The site on this target, a sugar diacid recognition domain-containing protein from Staphylococcus, poses a mixed chemical problem. An exposed strand offers backbone hydrogen bonds, while the surface around it combines greasy side chains with polar and positively charged ones. An 88-residue minibinder has to satisfy both kinds of chemistry. All structures and binding outcomes here come from computation, and none is measured.

Target sequence: MEILTEEVATLIVEETAKRTKSNINIMNFNGKIIASFDKSRIGSIHEGARKVLACEQMVILTEEDCEKLQGTQPGINLPIIFQEEIVGVIGITGDPKALLYVADLVKMSTELLLYQNYFTYELEGHIRSQELFIEELLKSNPSNSFIQYLTKQLNTNLLAYRKCILLI

Starting binder sequence: GEIPVTMIQQNLDKDGNVLDSMQINFRIFRSQTPILVSNILRYWVSELIEDLGEEGVTDELLRSQSVVVVDPDGNETEMTALEWRRAQ

Predicted complex (target, then binder):
């Protein structure tokens, strides 16, 4: 159920760094850095990210702001939105004035990569569940509990009228 | 050899309107058709018993659960969960 995993965050940092030549950090919904251009920062709390999570808007950090906020460097921090929910924070390190024009593109790129990864995972899981479901239905002694496990994603309603059409 | 099958599972309302559906395409040997039909009805009945108890699974409810096989000539053969359960 976790959408923004350490693996996905690492992929986002790598892909975004290549394309934008930007110093990217990704923080989870607790404000912990889970991926970074600077690997020594991974695992640290980013207090600027906690501000983003609280206000759900972009937070700009100057050098002066970072004197008051633990684990931060100057830059721009933006919420990562997935399916209308904030799932984490993306941080771009550098001079905030120079970063304003690229910040929305970095956010949009991040959110598109997250969606693409989620969609691929859902499609692969759905196909495999369908294959296992049919294989079980063809056994001489199927496991009803395993079939029920596989059909959770089929959205069956026990009290609804049900019809299965087999076109052969 | 194996034949192609399209399975369409539907939930319906009392008026026969499709509330949702799912389609799966796969291949079987034609001789596997009876076990496929039986295992679909079996897992549906098992699911109903687990959620409602034996006493909650009425003949009316079982009649509302059916599998229809459509052959290449368009002939339809229907088996309800009630018919399946009464047969064994």
């Amino acid at each position: 159920m976790e959408i923004l995993t350490e693996e996905v965050a690492t992929l986002i940092v790598e892909e975004t760094a290549k394309r934008t030549k930007s110093n990217i950090n990704i923080m989870n919904f607790n404000g912990k850095i889970i991926a970074s251009f600077d690997k020594s920062r991974i695992g640290s709390i980013h207090e600027g990210a906690r501000k983003v999570l609280a206000c759900e808007q972009m937070v700009i950090l100057t050098e002066e702001d970072c004197e008051k906020l633990q684990g931060t460097q100057p830059g721009i921090n933006l919420p990562i939105i997935f399916q209308e929910e904030i799932v984490g924070v993306i941080g771009i390190t550098g001079d905030p004035k120079a970063l304003l024009y690229v910040a929305d593109l970095v956010k949009m790129s991040t959110e598109l990569l997250l969606y693409q990864n989620y969609f691929t995972y859902e499609l692969e899981g759905h196909i495999r569940s369908q294959e296992l479901f049919i294989e079980e239905l063809l056994k001489s002694n199927p496991s009803n509990s395993f079939i029920q496990y596989l059909t959770k994603q089929l959205n069956t309603n026990l009290l609804a009228y049900r019809k299965c059409i087999l076109l052969i | 050899g194996e034949i192609p099958v399209t399975m369409i599972q539907q939930n319906l309302d009392k008026d026969g309107n499709v509330l949702d559906s799912m389609q799966i395409n796969f291949r079987i040997f034609r001789s596997q058709t009876p076990i496929l039909v039986s295992n679909i009805l079996r897992y549906w009945v098992s699911e109903l018993i687990e959620d409602l108890g034996e006493e909650g699974v009425t003949d009316e409810l079982l009649r509302s659960q059916s599998v229809v096989v459509v052959d290449p000539d368009g002939n339809e053969t229907e088996m309800t969960a009630l018919e399946w359960r009464r047969a064994q």

The binder's first and third strands flank the target strand running from R162 to L167, and its first helix lies against the target's helices. Every change is made in the binder, and residues numbered 130 or above belong to the target. Each mutant is built from, and compared with, the working design, meaning the best one so far.

## Mutant 1

What does I35K, in the binder's first helix, do?

Prediction: Binding is essentially unchanged in the model. I35 rests against target S140, whereas lysine leans on L138 and hydrogen-bonds to its backbone. The exchange appears to be even, and I35 stays.

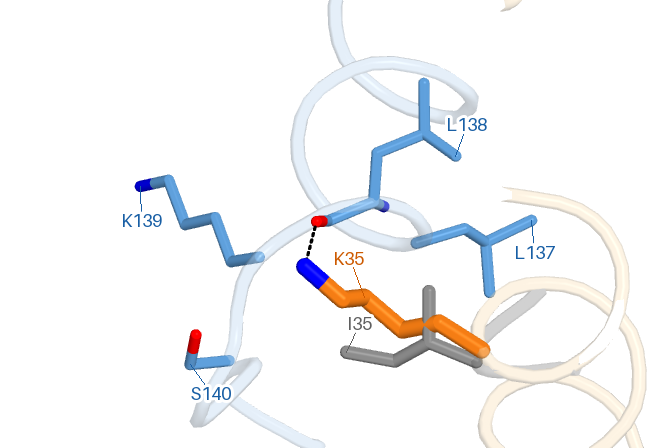
I35K beside target L137, L138, K139 and S140, with the old side chain gray, the new one orange and target residues blue. Here and below, any dashes link polar atoms that lie close in one sampled model; the discussion ignores those that don't recur across predictions.

## Mutant 2

How does Q10E, in the first strand, fare?

Prediction: It performs about equally in silico. Both residues pair with target K163 through the backbone. A negative charge might seem to suit that lysine, but no salt bridge appears. Q10 is retained.

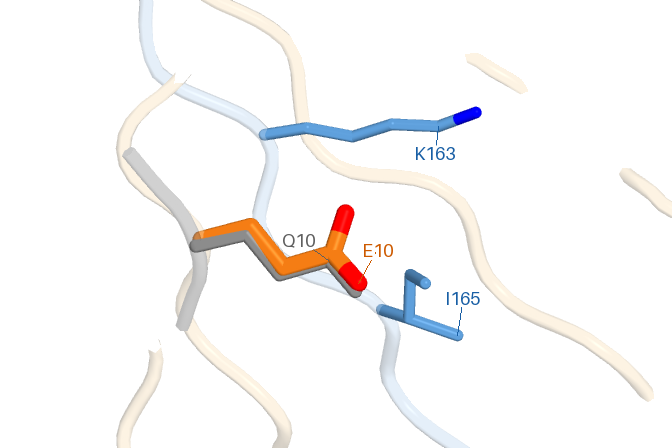
Q10E near target K163 and I165.

## Mutant 3

What follows from Q65Y, in a loop, together with V70I, in the third strand?

Prediction: The mutant is expected to be a stronger binder and becomes the working design. Y65 gives up glutamine's hydrogen bonds to target A160 and R162, but bonds to the backbone of L159 and lies against L159 and R162. I70 keeps valine's strand pairing and L167 contact while also reaching I165. Extra nonpolar contact plausibly helps, though neither change can be credited alone.

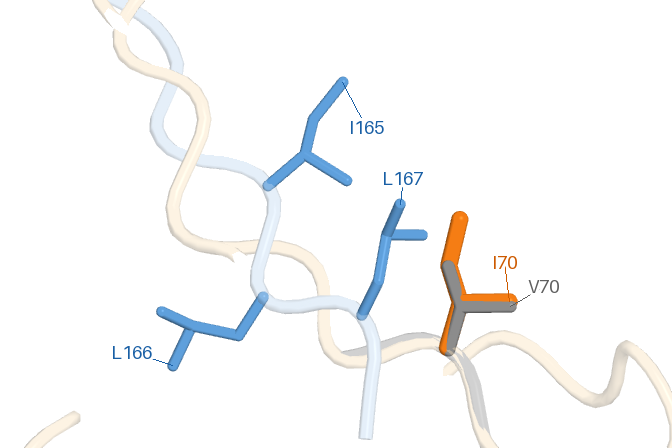
V70I with target I165, L166 and L167, the old binder laid onto the new pose.

## Mutant 4

Does I35L, in the first helix, make a difference?

Prediction: Predicted affinity holds level. Isoleucine now touches target L138 and S140, and leucine keeps only L138. With lysine also tolerated, this position seems undemanding. I35 remains.

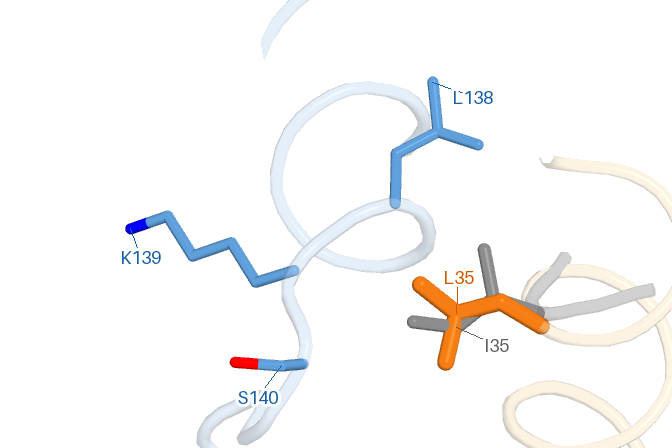
I35L beside target L138, K139 and S140.

## Mutant 5

What happens with T6N and I8T, both in the first strand?

Prediction: Predicted binding is reduced, and the pair is dropped. Backbone hydrogen bonds to target L167 and I165 survive, but both positions lose their side-chain contact with L167. Threonine at 8 is smaller and more polar than isoleucine, and asparagine favors strands less than threonine does. Poorer cover for L167 is a likely cause, and either change could be responsible.

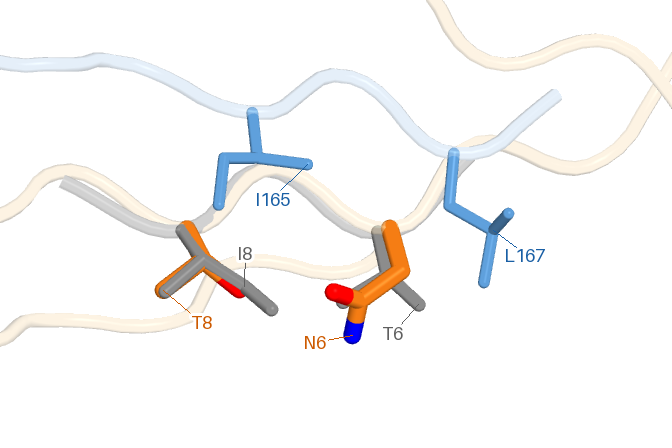
I8T and T6N with target I165 and L167.

## Mutant 6

How do D20L, in the second strand, and Y43F, in the first helix, compare with the working design?

Prediction: The model finds the mutant about as likely to bind. L20 trades aspartate's hydrogen bond to target Y161 for nonpolar contact with A160 and Y161. F43 touches N144, I147, Q148 and L158 just as tyrosine does, suggesting that the hydroxyl is dispensable. Neither change is kept.

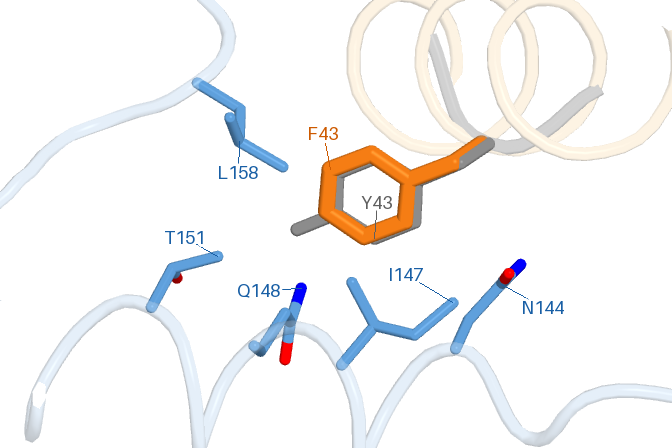
Y43F among target N144, I147, Q148, T151 and L158.

## Mutant 7

What comes of Q32M, in the first helix, with V68I, in the third strand?

Prediction: Predicted binding is unchanged. Methionine meets target L138 as glutamine does, and I68 repeats valine's backbone pairing with C164 and L166. Neither more hydrophobic side chain finds a new partner, which may explain the tie. Both are set aside.

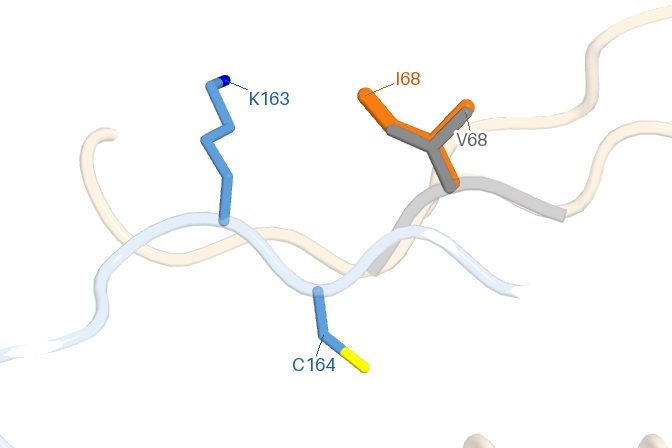
V68I near target K163 and C164.

## Mutant 8

What is the effect of Q9F, in the first strand?

Prediction: Predicted affinity is higher, and F9 joins the working design. Glutamine touches target Y161 and C164. Phenylalanine keeps these and extends to F133 and L158, so its ring appears to fill a hydrophobic hollow that a polar amide suits poorly. As the only change, it accounts for the gain.

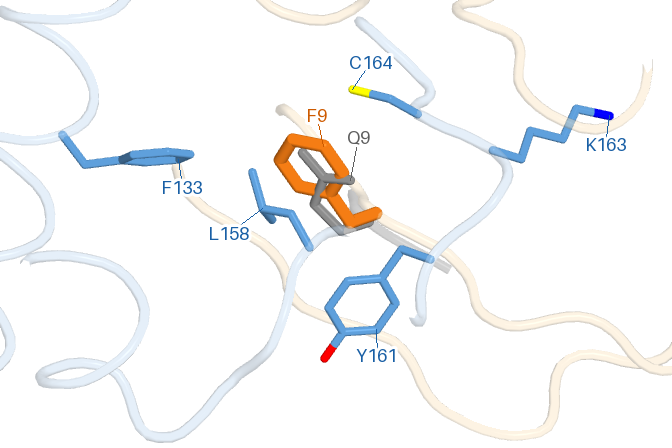
Q9F among target F133, L158, Y161, K163 and C164.

## Mutant 9

How does Q10E, in the first strand, behave alongside D51E, in the first helix?

Prediction: The mutant ties with the working design in silico. E10 preserves backbone bonds to target R162 and K163 and adds a contact with I165, to no evident benefit. Position 51 only grazes L159 with either acid. Neither change goes forward.

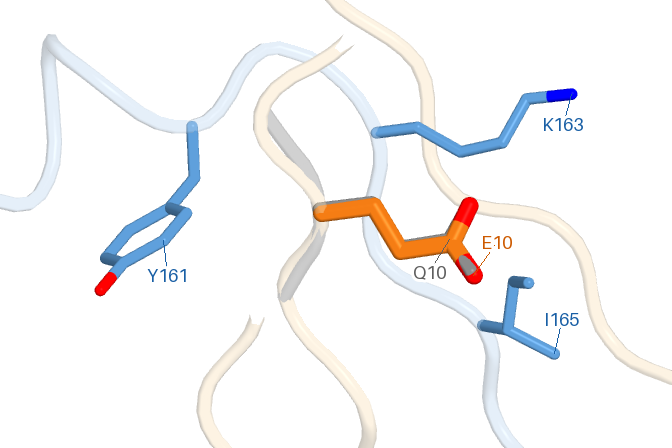
Q10E near target Y161, K163 and I165.

## Mutant 10

What do E47D, in the first helix, and V69I, in the third strand, do together?

Prediction: The mutant is expected to bind about equally well. The shorter D47 still hydrogen-bonds to target Q148 and touches L159, though it no longer packs against Q148. I69 covers L166 and I168 as valine does. These conservative changes leave the interface much the same and are not adopted.

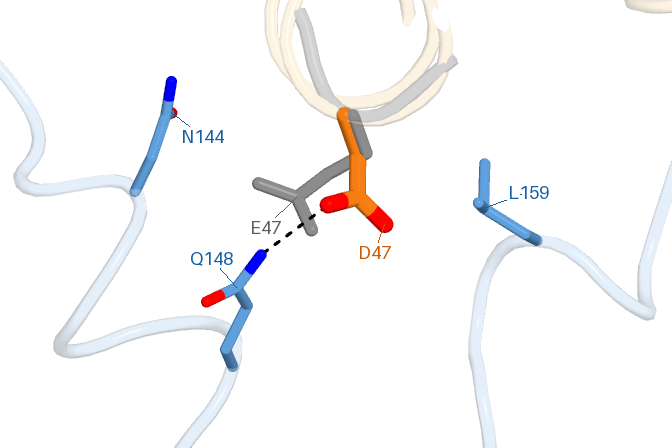
E47D with target N144, Q148 and L159.

## Mutant 11

What results from Q10K, in the first strand, with F26L, in the second?

Prediction: The mutant is far less likely to bind, by the model, and is discarded. The binder shifts, and K10 has no stable contact where glutamine pairs with target R162 and K163. Further along the strand, I3 and V5 leave I168, and T6 loses its backbone bond to L167. L26 still touches I134, as phenylalanine does. Repulsion between K10 and the target's positive residues would fit the tolerance of glutamate here, but the smaller L26 could also be responsible.

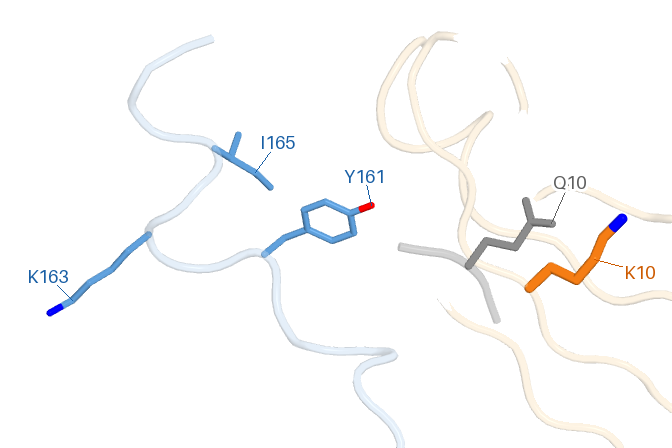
Q10K near target Y161, K163 and I165.

## Mutant 12

What does Q10E do alone in the first strand, now that F9 is its neighbor?

Prediction: Predicted affinity stays about the same. Glutamate makes the same backbone bonds to target R162 and K163 as glutamine, again without a salt bridge. Q10 stays.

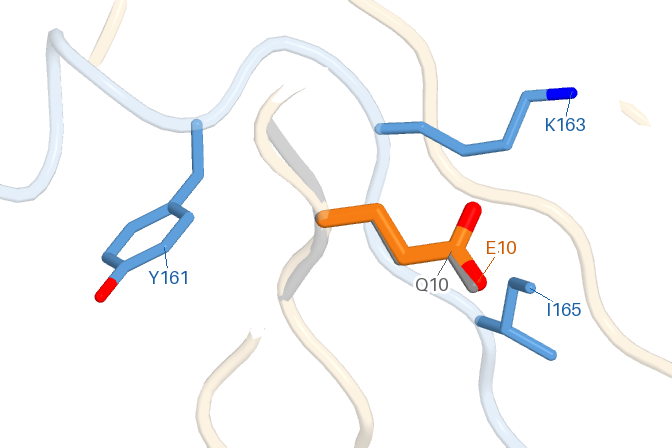
Q10E alongside target Y161, K163 and I165.

## Mutant 13

How do D51E, in the first helix, and Y65K, in the loop before the third strand, fare?

Prediction: Modelled binding is comparable, and neither is kept. Position 51 again only brushes target L159. K65 loses tyrosine's packing against L159 and R162 but hydrogen-bonds to the backbones of L159 and Y161. A ring therefore seems optional here, perhaps because polar bonds compensate.

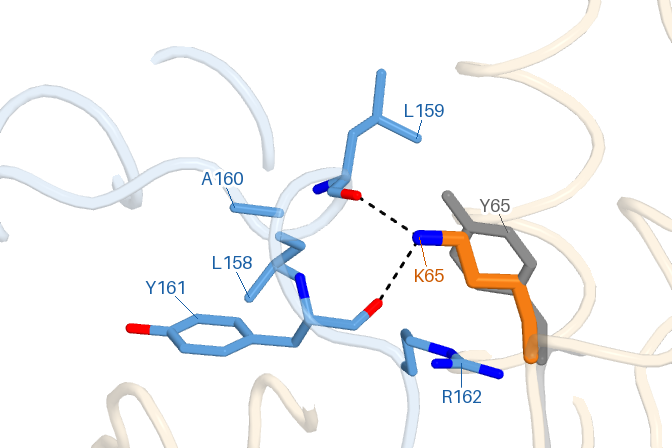
Y65K beside target L158, L159, A160, Y161 and R162.

## Mutant 14

What happens when F9Y, in the first strand, accompanies E47M, in the first helix?

Prediction: The pair neither outperforms nor underperforms in silico. Y9 retains phenylalanine's contacts with target F133, L158, Y161 and C164, so the hollow seems to accept either ring. M47 loses the hydrogen bond to Q148, keeps L159 and picks up N144. The working design stands.

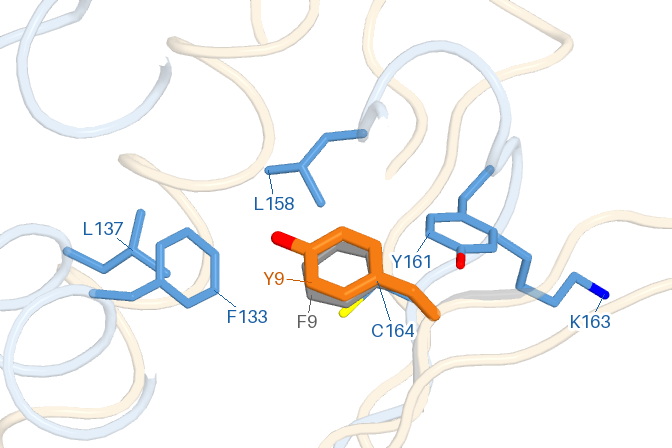
F9Y among target F133, L137, L158, Y161, K163 and C164.

## Mutant 15

What is the outcome of N11V, in the first strand, with V68A, in the third?

Prediction: Predicted binding is much the same, so neither is adopted. V11 keeps asparagine's contact with target Y161 but loses A160. A68 still pairs with C164 and L166. Since isoleucine also does so, position 68 appears to contribute mainly its backbone.

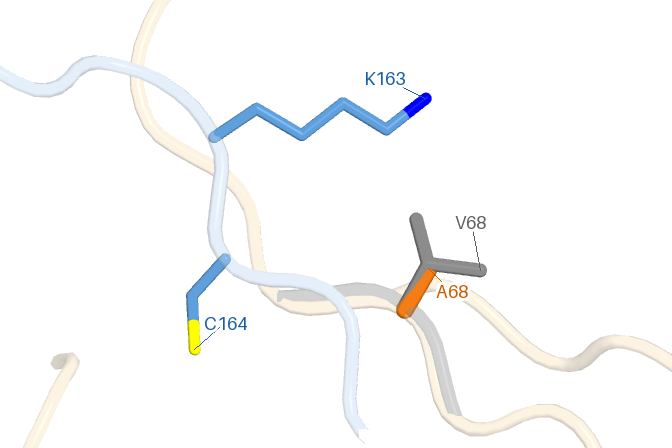
V68A near target K163 and C164.

## What the target wants

The best design overall is mutant 8, carrying Q9F, Q65Y and V70I. It is expected to be a much stronger binder than the starting design, and its interface is modelled with confidence.

Final binder sequence: GEIPVTMIFQNLDKDGNVLDSMQINFRIFRSQTPILVSNILRYWVSELIEDLGEEGVTDELLRSYSVVVIDPDGNETEMTALEWRRAQ

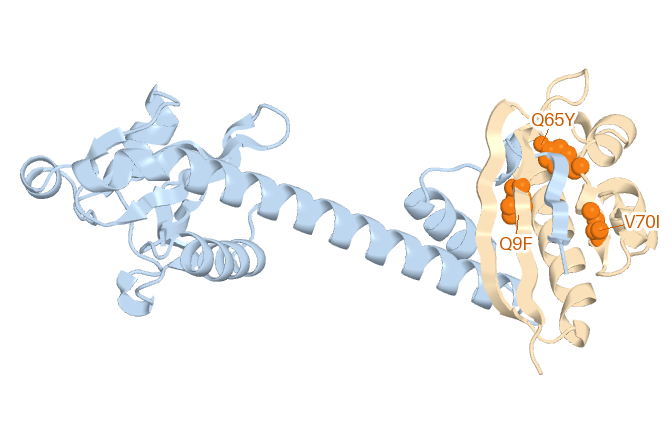
The final complex, with the target pale blue, the binder pale orange and side chains that differ from the start as orange spheres.

The predictions favor a binder that pairs with the target strand along both edges, through positions 6, 8 and 10 on one side and 66, 68 and 70 on the other. The clearest side-chain preference is an aromatic ring at 9, against target F133, L158, Y161 and C164. Y65 and I70 are favored as a pair, with isoleucine covering target I165 and L167, although lysine can stand in at 65.

Binder M7, I24, L36 and W44 supply further hydrophobic contact, and N39 bonds to the target's backbone, but these positions go untested. Position 43 accepts either tyrosine or phenylalanine, while 32, 35, 47, 51 and the side chain at 68 tolerate the alternatives tried.

The predictions argue against combining T6N with I8T, which uncovers target L167, and most strongly against combining Q10K with F26L. They favor keeping T6, I8 and F26, with glutamine or glutamate at 10.